Student: How does an antibody hold a patch of loops where greasy valines and phenylalanines sit among charged glutamates and arginines? That is the problem posed by Immunity protein 50 of a polymorphic toxin system, from the Rhizobium/Agrobacterium group.

The target sequence: MVIDNFDDLPLAKCWEYRFVEELVVKRISPVGFLDIKMVLTKQVPASSERITVHFDQCVEFRPDRMFILSGLDLQIEPKRSAFFEEVRFRIFDRENDAFEFLCGGFIFEIANVP

The starting antibody Fv, numbered sequentially along each chain: VH: EVKLEESGGGLVQPGGSMKLSCVASGFTFSERLMNWVRQSPEKGLEWVAEIKAKFNDYGTHYAESVKGRFTISRDDSKSSVYLQMNNLRPEDTGIYYCTRPQFLEKYYWGQGTLVTVSA VL: DIVLTQSPASLAVSLGQRATISCRASESVLHDIFQFFNWFQQKPGQPPKLLIYSGAYLSSGVPARFSGSGSGTDFSLNIHPMEEDDIAMYFCQQLYSSPKTFGGGTKLEIK

A model of the two together, with the target as the first chain:
């Protein structure tokens, strides 16, 4: 199942997946735009219950130390940028302020295959 | 290929009005901010006006020298941006470029249309 | 408004030598890690052409003899070695805030 828009965001049930198993930050332009991938699990050590989210055209990525490992309350909110025309969302951790960034879009990939 | 084609320039007397048009192709026009920039020998390149995309509520901004006299607008269905110029002055004389600005290298200019304001 | 002061207004450089053009912004054009600053080249009868974006990155098709440097308020464009094809006007522009102002331009000629 793929969720790629704000109206369908609750279908991802991302509040159930609080622990980061994998974080990939990939530079996609000379100036430093990023793609960010998070693989989230319901518990640690991880089991088969995972959700993957991809964020594209990310800027202003602000991780705070290793708090990303402390469990998340992942939030996605609509956001305009005065500097980047393609930015549509603000992504942040409400629990511990483990990170904040802006992005153009998101795609949740919900594993429903064994 | 991105293409920006201006039209509507010409000779006009001081106090007159003129409307410039720019037709865009080669990108998703409705998602992009558009600018007008003019050039004269006396003032060089001068940013004139901007109009934002639908996502940013078509917000506009003007250079102080044209505020209240010029109006930027767009029609996304025609991939077009316009500049209505009223109460024209000799100092408005110049080549007017339609541009698609962007932070990244995809910053494009049209060929320009000449506006001459002279008695 | 952010004022861009470009210098010199005119520059004559011998073939094969280095040309250097400076542009100073009245306020920093840095946001996060990004320099909201471009260089344009304009040849007679043509619109400006993007040369350097974000202070330092060459636009596609621009020869490696062009380079940009600087940060915040102070930026430089270098051309080395100077070639006949480089005779043009050069403009800086900030994209940090509207109005997105330009520098006054530099006329580059062969000595």
């Amino acid at each position: 199942m793929v969720i790629d828009n704000f109206d369908d965001l609750p279908l991802a049930k991302c509040w159930e997946y609080r622990f980061v198993e994998e974080l990939v930050v990939k530079r996609i332009s000379p100036v430093g735009f990023l793609d960010i991938k998070m693989v989230l699990t319901k518990q640690v050590p991880a089991s088969s219950e995972r959700i993957t989210v991809h964020f594209d055209q990310c800027v202003e990525f602000r991780p705070d130390r290793m708090f990303i490992l402390s469990g998340l309350d992942l939030q996605i909110e609509p956001k305009r940028s005065a500097f980047f025309e393609e930015v549509r969302f603000r992504i942040f951790d409400r629990e511990n302020d483990a990170f904040e960034f802006l992005c153009g879009g998101f795609i949740f990939e919900i594993a429903n295959v064994p | 290929e991105v293409k920006l084609e201006e039209s509507g320039g010409g000779l006009v007397q001081p106090g007159g009005s003129m409307k410039l048009s720019c037709v865009a192709s080669g990108f998703t026009f409705s998602e992009r901010l558009m600018n007008w920039v003019r050039q004269s020998p006396e003032k060089g390149l001068e940013w004139v006006a901007e109009i934002k995309a639908k996502f940013n509520d078509y917000g506009t901004h003007y250079a102080e020298s044209v505020k209240g006299r010029f109006t930027i607008s767009r029609d996304d269905s025609k991939s077009s941006v316009y500049l209505q110029m009223n109460n024209l002055r000799p100092e408005d004389t110049g080549i007017y470029y339609c541009t698609r600005p962007q932070f990244l290298e995809k910053y494009y200019w049209g060929q320009g249309t000449l506006v001459t304001v002279s008695a | 408004d952010i004022v861009l002061t470009q210098s010199p207004a005119s520059l004559a450089v011998s073939l094969g030598q280095r040309a250097t053009i400076s542009c100073r912004a009245s306020e920093s054009v840095l946001h996060d890690i990004f320099q909201f600053f471009n260089w344009f080249q304009q040849k007679p009868g043509q619109p400006p052409k993007l040369l350097i974006y974000s202070g330092a990155y060459l636009s596609s098709g621009v020869p490696a003899r062009f380079s940009g440097s600087g940060s915040g308020t102070d930026f430089s464009l270098n051309i080395h070695p100077m070639e006949e094809d480089d005779i043009a006007m050069y403009f800086c522009q900030q994209l940090y805030s509207s109005p997105k102002t330009f520098g006054g331009g530099t006329k580059l000629e062969i000595k």

Tutor: It has to cover the greasy surface without leaving buried charges unpartnered. All the structures and effects we discuss come from computation, not experiment.

Student: The first round pairs heavy Leu33Lys with light His31Leu. The leucine makes a backbone hydrogen bond to target Glu85, while the histidine bonds to target Glu60 and rests against Phe83 and Phe84. Do these mutations push affinity up or down?

Tutor: Far down, in the prediction, with no reliable bound structure. Leucine cannot replace the histidine's hydrogen bond, which may matter, but either mutation could be responsible. The starting design remains the parent sequence.

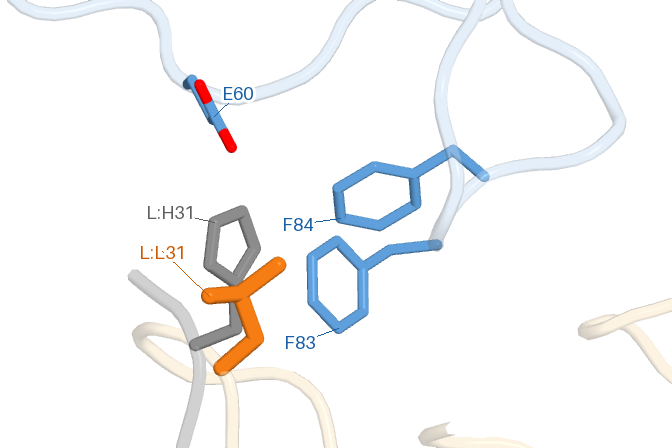
Light His31Leu beside target Glu60, Phe83 and Phe84, with the old side chain gray, the new one orange and target residues blue. Each close-up shows one of several predicted models, with close polar atoms joined by dashes; the text goes by what most predictions agree on, which may be fewer bonds.

Student: Heavy Asn56 grazes target Arg80, and light Tyr96 lies against target Phe83. Does heavy Asn56Gln with light Tyr96Gln strengthen binding?

Tutor: No, predicted binding gets much weaker, and the model cannot place the antibody with confidence. I suspect the loss of an aromatic partner for Phe83, though the pair doesn't isolate it. Neither is kept.

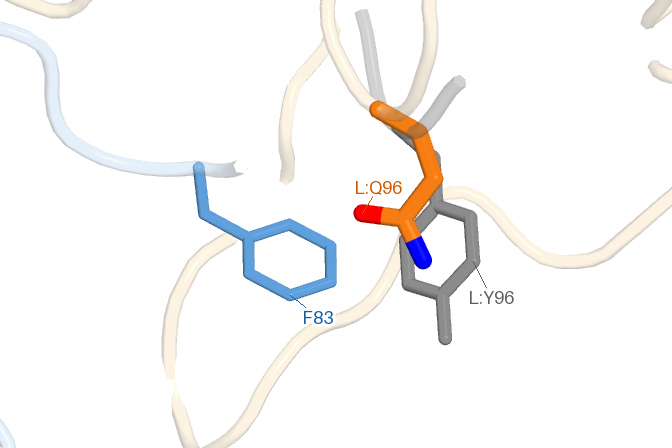
Light Tyr96Gln beside target Phe83.

Student: Heavy Leu104 touches target Val31 and Phe33. Light Tyr57 covers target Pro30 and Val31 and hydrogen-bonds to the Pro30 backbone. Suppose someone swapped in heavy Leu104Gln and light Tyr57Val. Would that be an upgrade?

Tutor: Yes, a predicted upgrade, and both enter the parent sequence. The glutamine keeps the leucine's contacts and adds a hydrogen bond to target Ser29, while the valine touches only Pro30. Elsewhere, heavy Phe55 reaches target Lys79, and heavy Arg32 loses its salt bridge to target Glu86. A polar tip may suit the rim of the greasy patch, but I can't divide the credit.

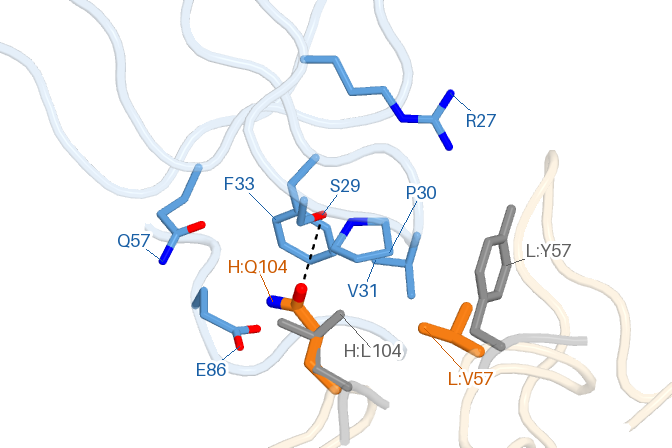
Heavy Leu104Gln and light Tyr57Val with target residues including Ser29, Pro30, Val31 and Phe33.

Student: Heavy Arg32 now just brushes target Glu85, to which heavy Leu33 makes its backbone bond. Would heavy Arg32Lys with heavy Leu33Asn hurt the antibody's grip?

Tutor: No, modelled binding holds about steady. Both new residues only skim Glu85, while heavy Arg100 gains a salt bridge to it, perhaps offsetting the lost bond. The parent sequence is unchanged.

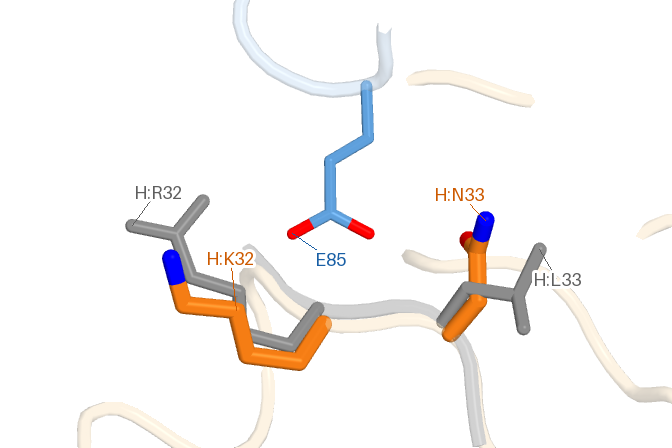
Heavy Arg32Lys and heavy Leu33Asn beside target Glu85.

Student: Back to heavy Asn56, with its glancing contact to target Arg80. Good or bad for binding: heavy Asn56His?

Tutor: Good, the model says. The histidine settles against Arg80, probably because a flat ring offers the arginine more surface than a small amide does. This mutation joins the parent sequence.

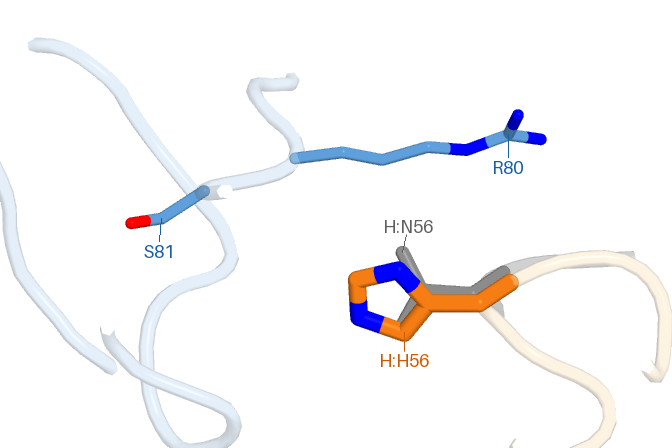
Heavy Asn56His beside target Arg80 and Ser81.

Student: Light Asp32 sits against target Glu60, acid beside acid. Could you help me understand how light Asp32Lys affects recognition?

Tutor: Predicted recognition suffers. The lysine touches Glu60 without forming a salt bridge, and light Phe34 loses contact with target Phe33. A longer side chain may disturb this loop, and target Arg62 nearby may prefer an acid. The aspartate stays.

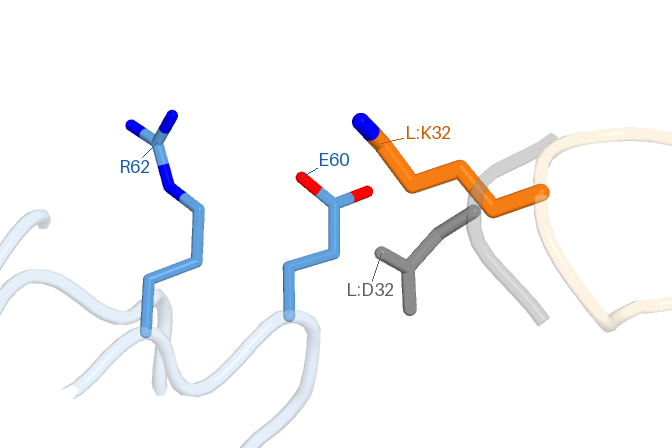
Light Asp32Lys beside target Glu60 and Arg62.

Student: Light Tyr53, in the framework, leans on target Val31. What's your opinion: does light Tyr53Met move affinity up or down?

Tutor: Neither direction, it seems from the prediction. Methionine still meets Val31, so a ring appears optional here. Heavy Phe103 trades target Val31 and Phe33 for Glu85 and Glu86, and a hydrogen bond to Glu86 passes from heavy Gln102 to heavy Gln104, through backbone. These shifts may cancel out, and the mutation isn't carried forward.

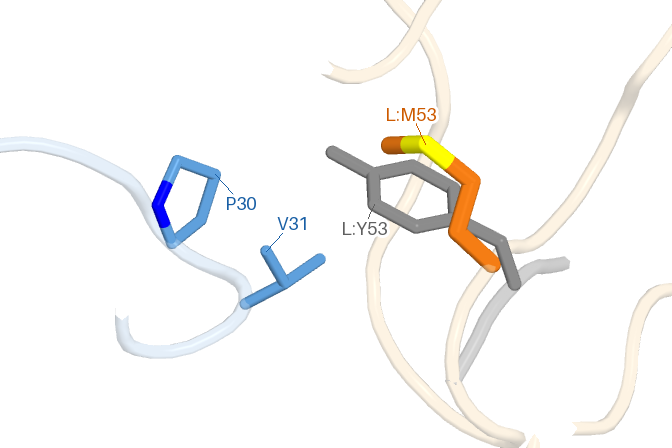
Light Tyr53Met beside target Pro30 and Val31.

Student: Heavy Phe55 spans target Lys79, Arg80 and Arg88, with a backbone hydrogen bond to Arg80. Does heavy Phe55Leu strengthen binding?

Tutor: No, computed binding gets weaker. Leucine retains Arg80 and the backbone bond but misses Lys79 and Arg88. A broad aromatic face likely suits these long, positively charged side chains, so the phenylalanine remains.

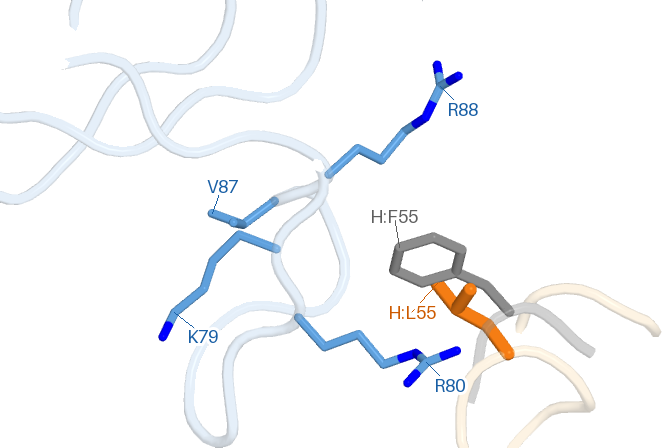
Heavy Phe55Leu among target Lys79, Arg80, Val87 and Arg88.

Student: Heavy Phe103 nestles against target Val31, Phe33 and Phe84, and light Phe36 against target Phe83 and Phe84. Would swapping in heavy Phe103Lys and light Phe36Tyr be an upgrade?

Tutor: No, a large predicted downgrade, so both are dropped. The lysine leaves all three partners and hardly reaches Phe83. The tyrosine keeps Phe83 and bonds to its backbone, but loses Phe84. A charge plausibly fits poorly in this greasy cluster, although the hydroxyl could share the blame.

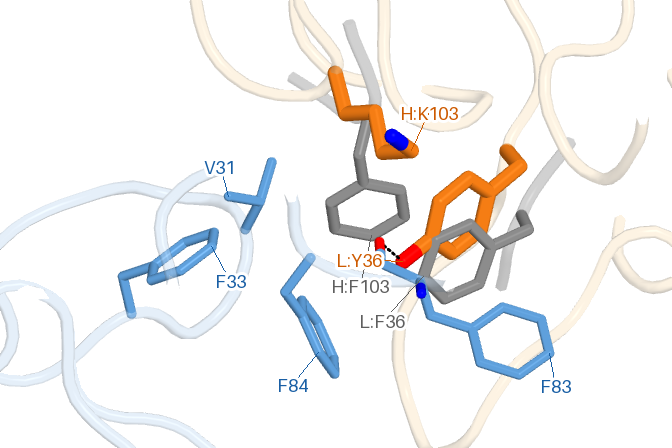
Heavy Phe103Lys and light Phe36Tyr with target Val31, Phe33, Phe83 and Phe84.

Student: Would light Phe36Leu alone, replacing that ring against target Phe83 and Phe84, hurt the grip?

Tutor: Yes, it is expected to weaken binding, and it isn't kept. Leucine holds Phe83 but lets go of Phe84. Being hydrophobic is apparently not enough to bridge the two.

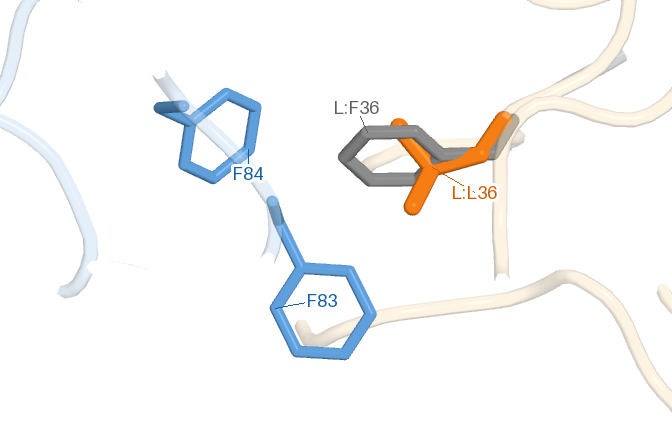
Light Phe36Leu beside target Phe83 and Phe84.

Student: Take the same ring, with the same two partners. Good or bad for binding: light Phe36Ile?

Tutor: Very bad, by the prediction. Isoleucine loses Phe84 and scarcely meets Phe83. It branches closer to the backbone than leucine, which may make it a poorer fit still. The parent sequence keeps its phenylalanine.

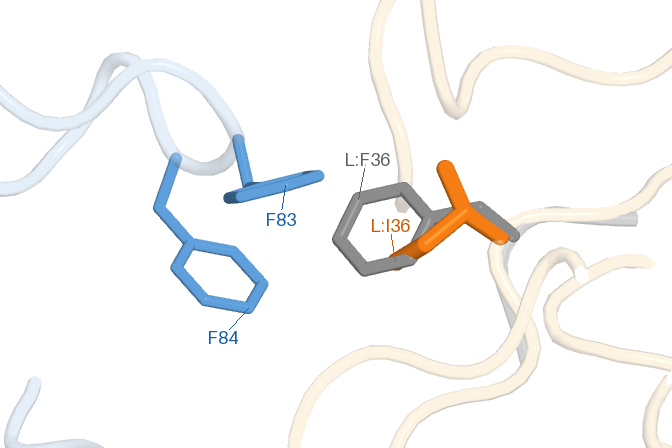
Light Phe36Ile beside target Phe83 and Phe84.

Student: What happens to recognition with heavy Phe103Trp plus light Phe36Leu? Between them, the original rings cover target Val31, Phe33, Phe83 and Phe84.

Tutor: Modelled recognition suffers badly, and neither is adopted. Tryptophan retains Val31, Phe33 and Phe84, while leucine again holds only Phe83. The drop exceeds that of the leucine alone, suggesting that tryptophan adds a cost in this pairing. Its bulk might be the cause, but the contacts don't show why.

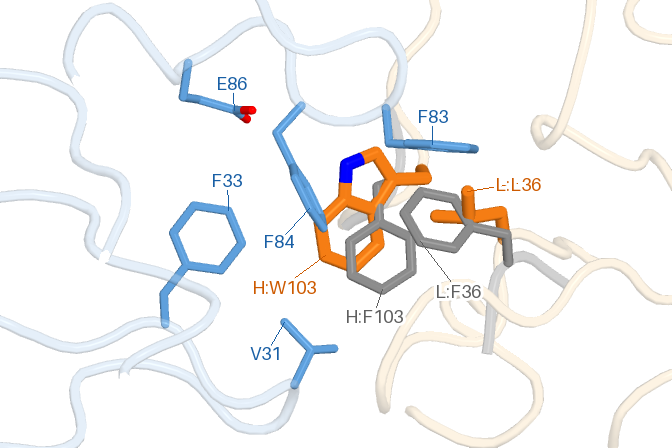
Heavy Phe103Trp and light Phe36Leu with target Val31, Phe33, Phe83, Phe84 and Glu86.

Student: Returning to light Asp32, against target Glu60, would you say light Asp32Tyr sends affinity up or down?

Tutor: Down, as computed. Tyrosine touches Glu60 and gains no new partner. Like lysine, it adds bulk and removes the negative charge, and either could explain both results. We stay with aspartate.

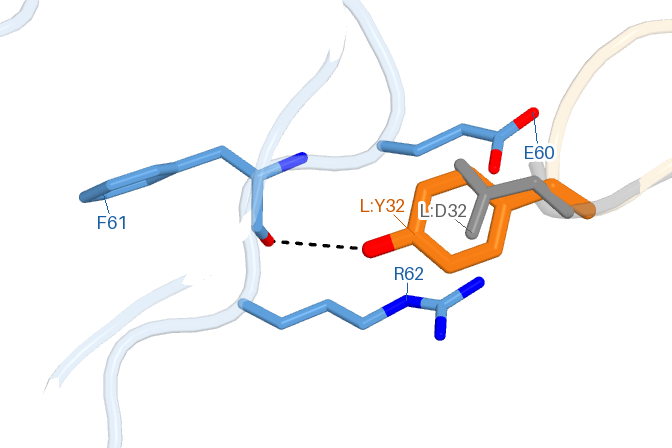
Light Asp32Tyr near target Glu60, Phe61 and Arg62.

Student: Light His31 bonds to target Glu60, and both it and light Phe36 press on target Phe83 and Phe84. Does light His31Ile with light Phe36Ile strengthen binding?

Tutor: No, predicted binding is far weaker, with no trustworthy arrangement of the complex. Phe36Ile was already very costly alone, so the histidine's share is uncertain. The parent sequence stands.

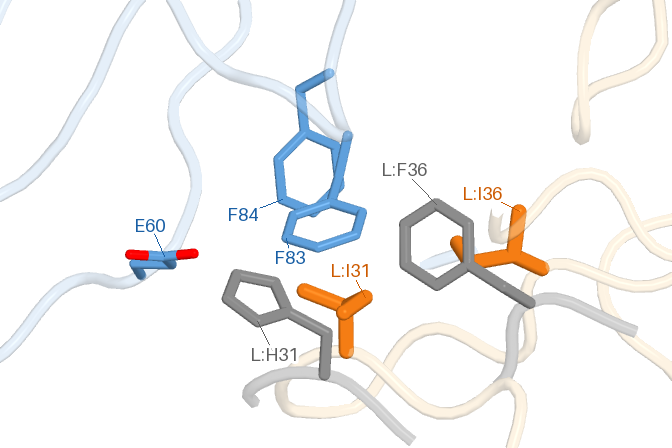
Light His31Ile and light Phe36Ile with target Glu60, Phe83 and Phe84.

Student: Which design comes out best overall?

Tutor: The one carrying heavy Asn56His, heavy Leu104Gln and light Tyr57Val. It is predicted to bind better than the starting design, with moderate confidence in the interface.

Its sequence: VH: EVKLEESGGGLVQPGGSMKLSCVASGFTFSERLMNWVRQSPEKGLEWVAEIKAKFHDYGTHYAESVKGRFTISRDDSKSSVYLQMNNLRPEDTGIYYCTRPQFQEKYYWGQGTLVTVSA VL: DIVLTQSPASLAVSLGQRATISCRASESVLHDIFQFFNWFQQKPGQPPKLLIYSGAVLSSGVPARFSGSGSGTDFSLNIHPMEEDDIAMYFCQQLYSSPKTFGGGTKLEIK

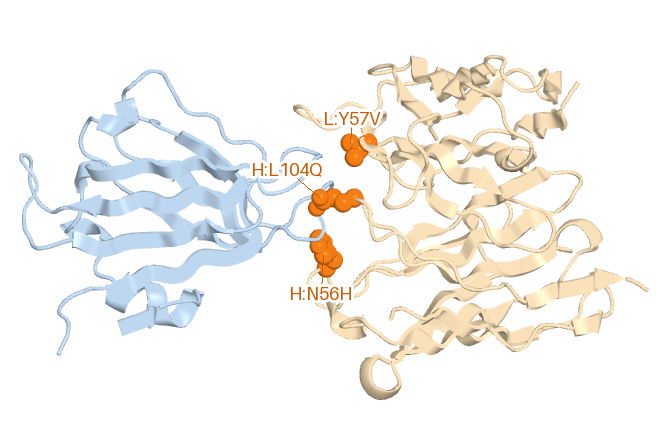
The whole final complex, with the target pale blue, the antibody pale orange and side chains that differ from the start as orange spheres.

Student: So what does this target want from a binder?

Tutor: The predictions favor aromatic cover over its Val31, Phe33, Phe83 and Phe84. Phenylalanine at light 36 has the clearest support. Heavy Phe103, light Tyr96 and light His31, which also bonds to target Glu60, look worth keeping, though they were only changed in pairs. Light Phe34 makes broad contact but is untested.

Around target Arg80, the predictions favor rings at heavy 55 and 56, beside the salt bridge from heavy Asp57. At the rim, they favor heavy Gln104, bonded to target Ser29, together with light Val57. Light 53 and heavy 32 and 33 tolerate some change.

They argue against trading the ring at heavy 55 or light 36 for a branched aliphatic side chain, replacing light Asp32 with something bulky, and, less certainly, putting a charge or a larger ring at heavy 103.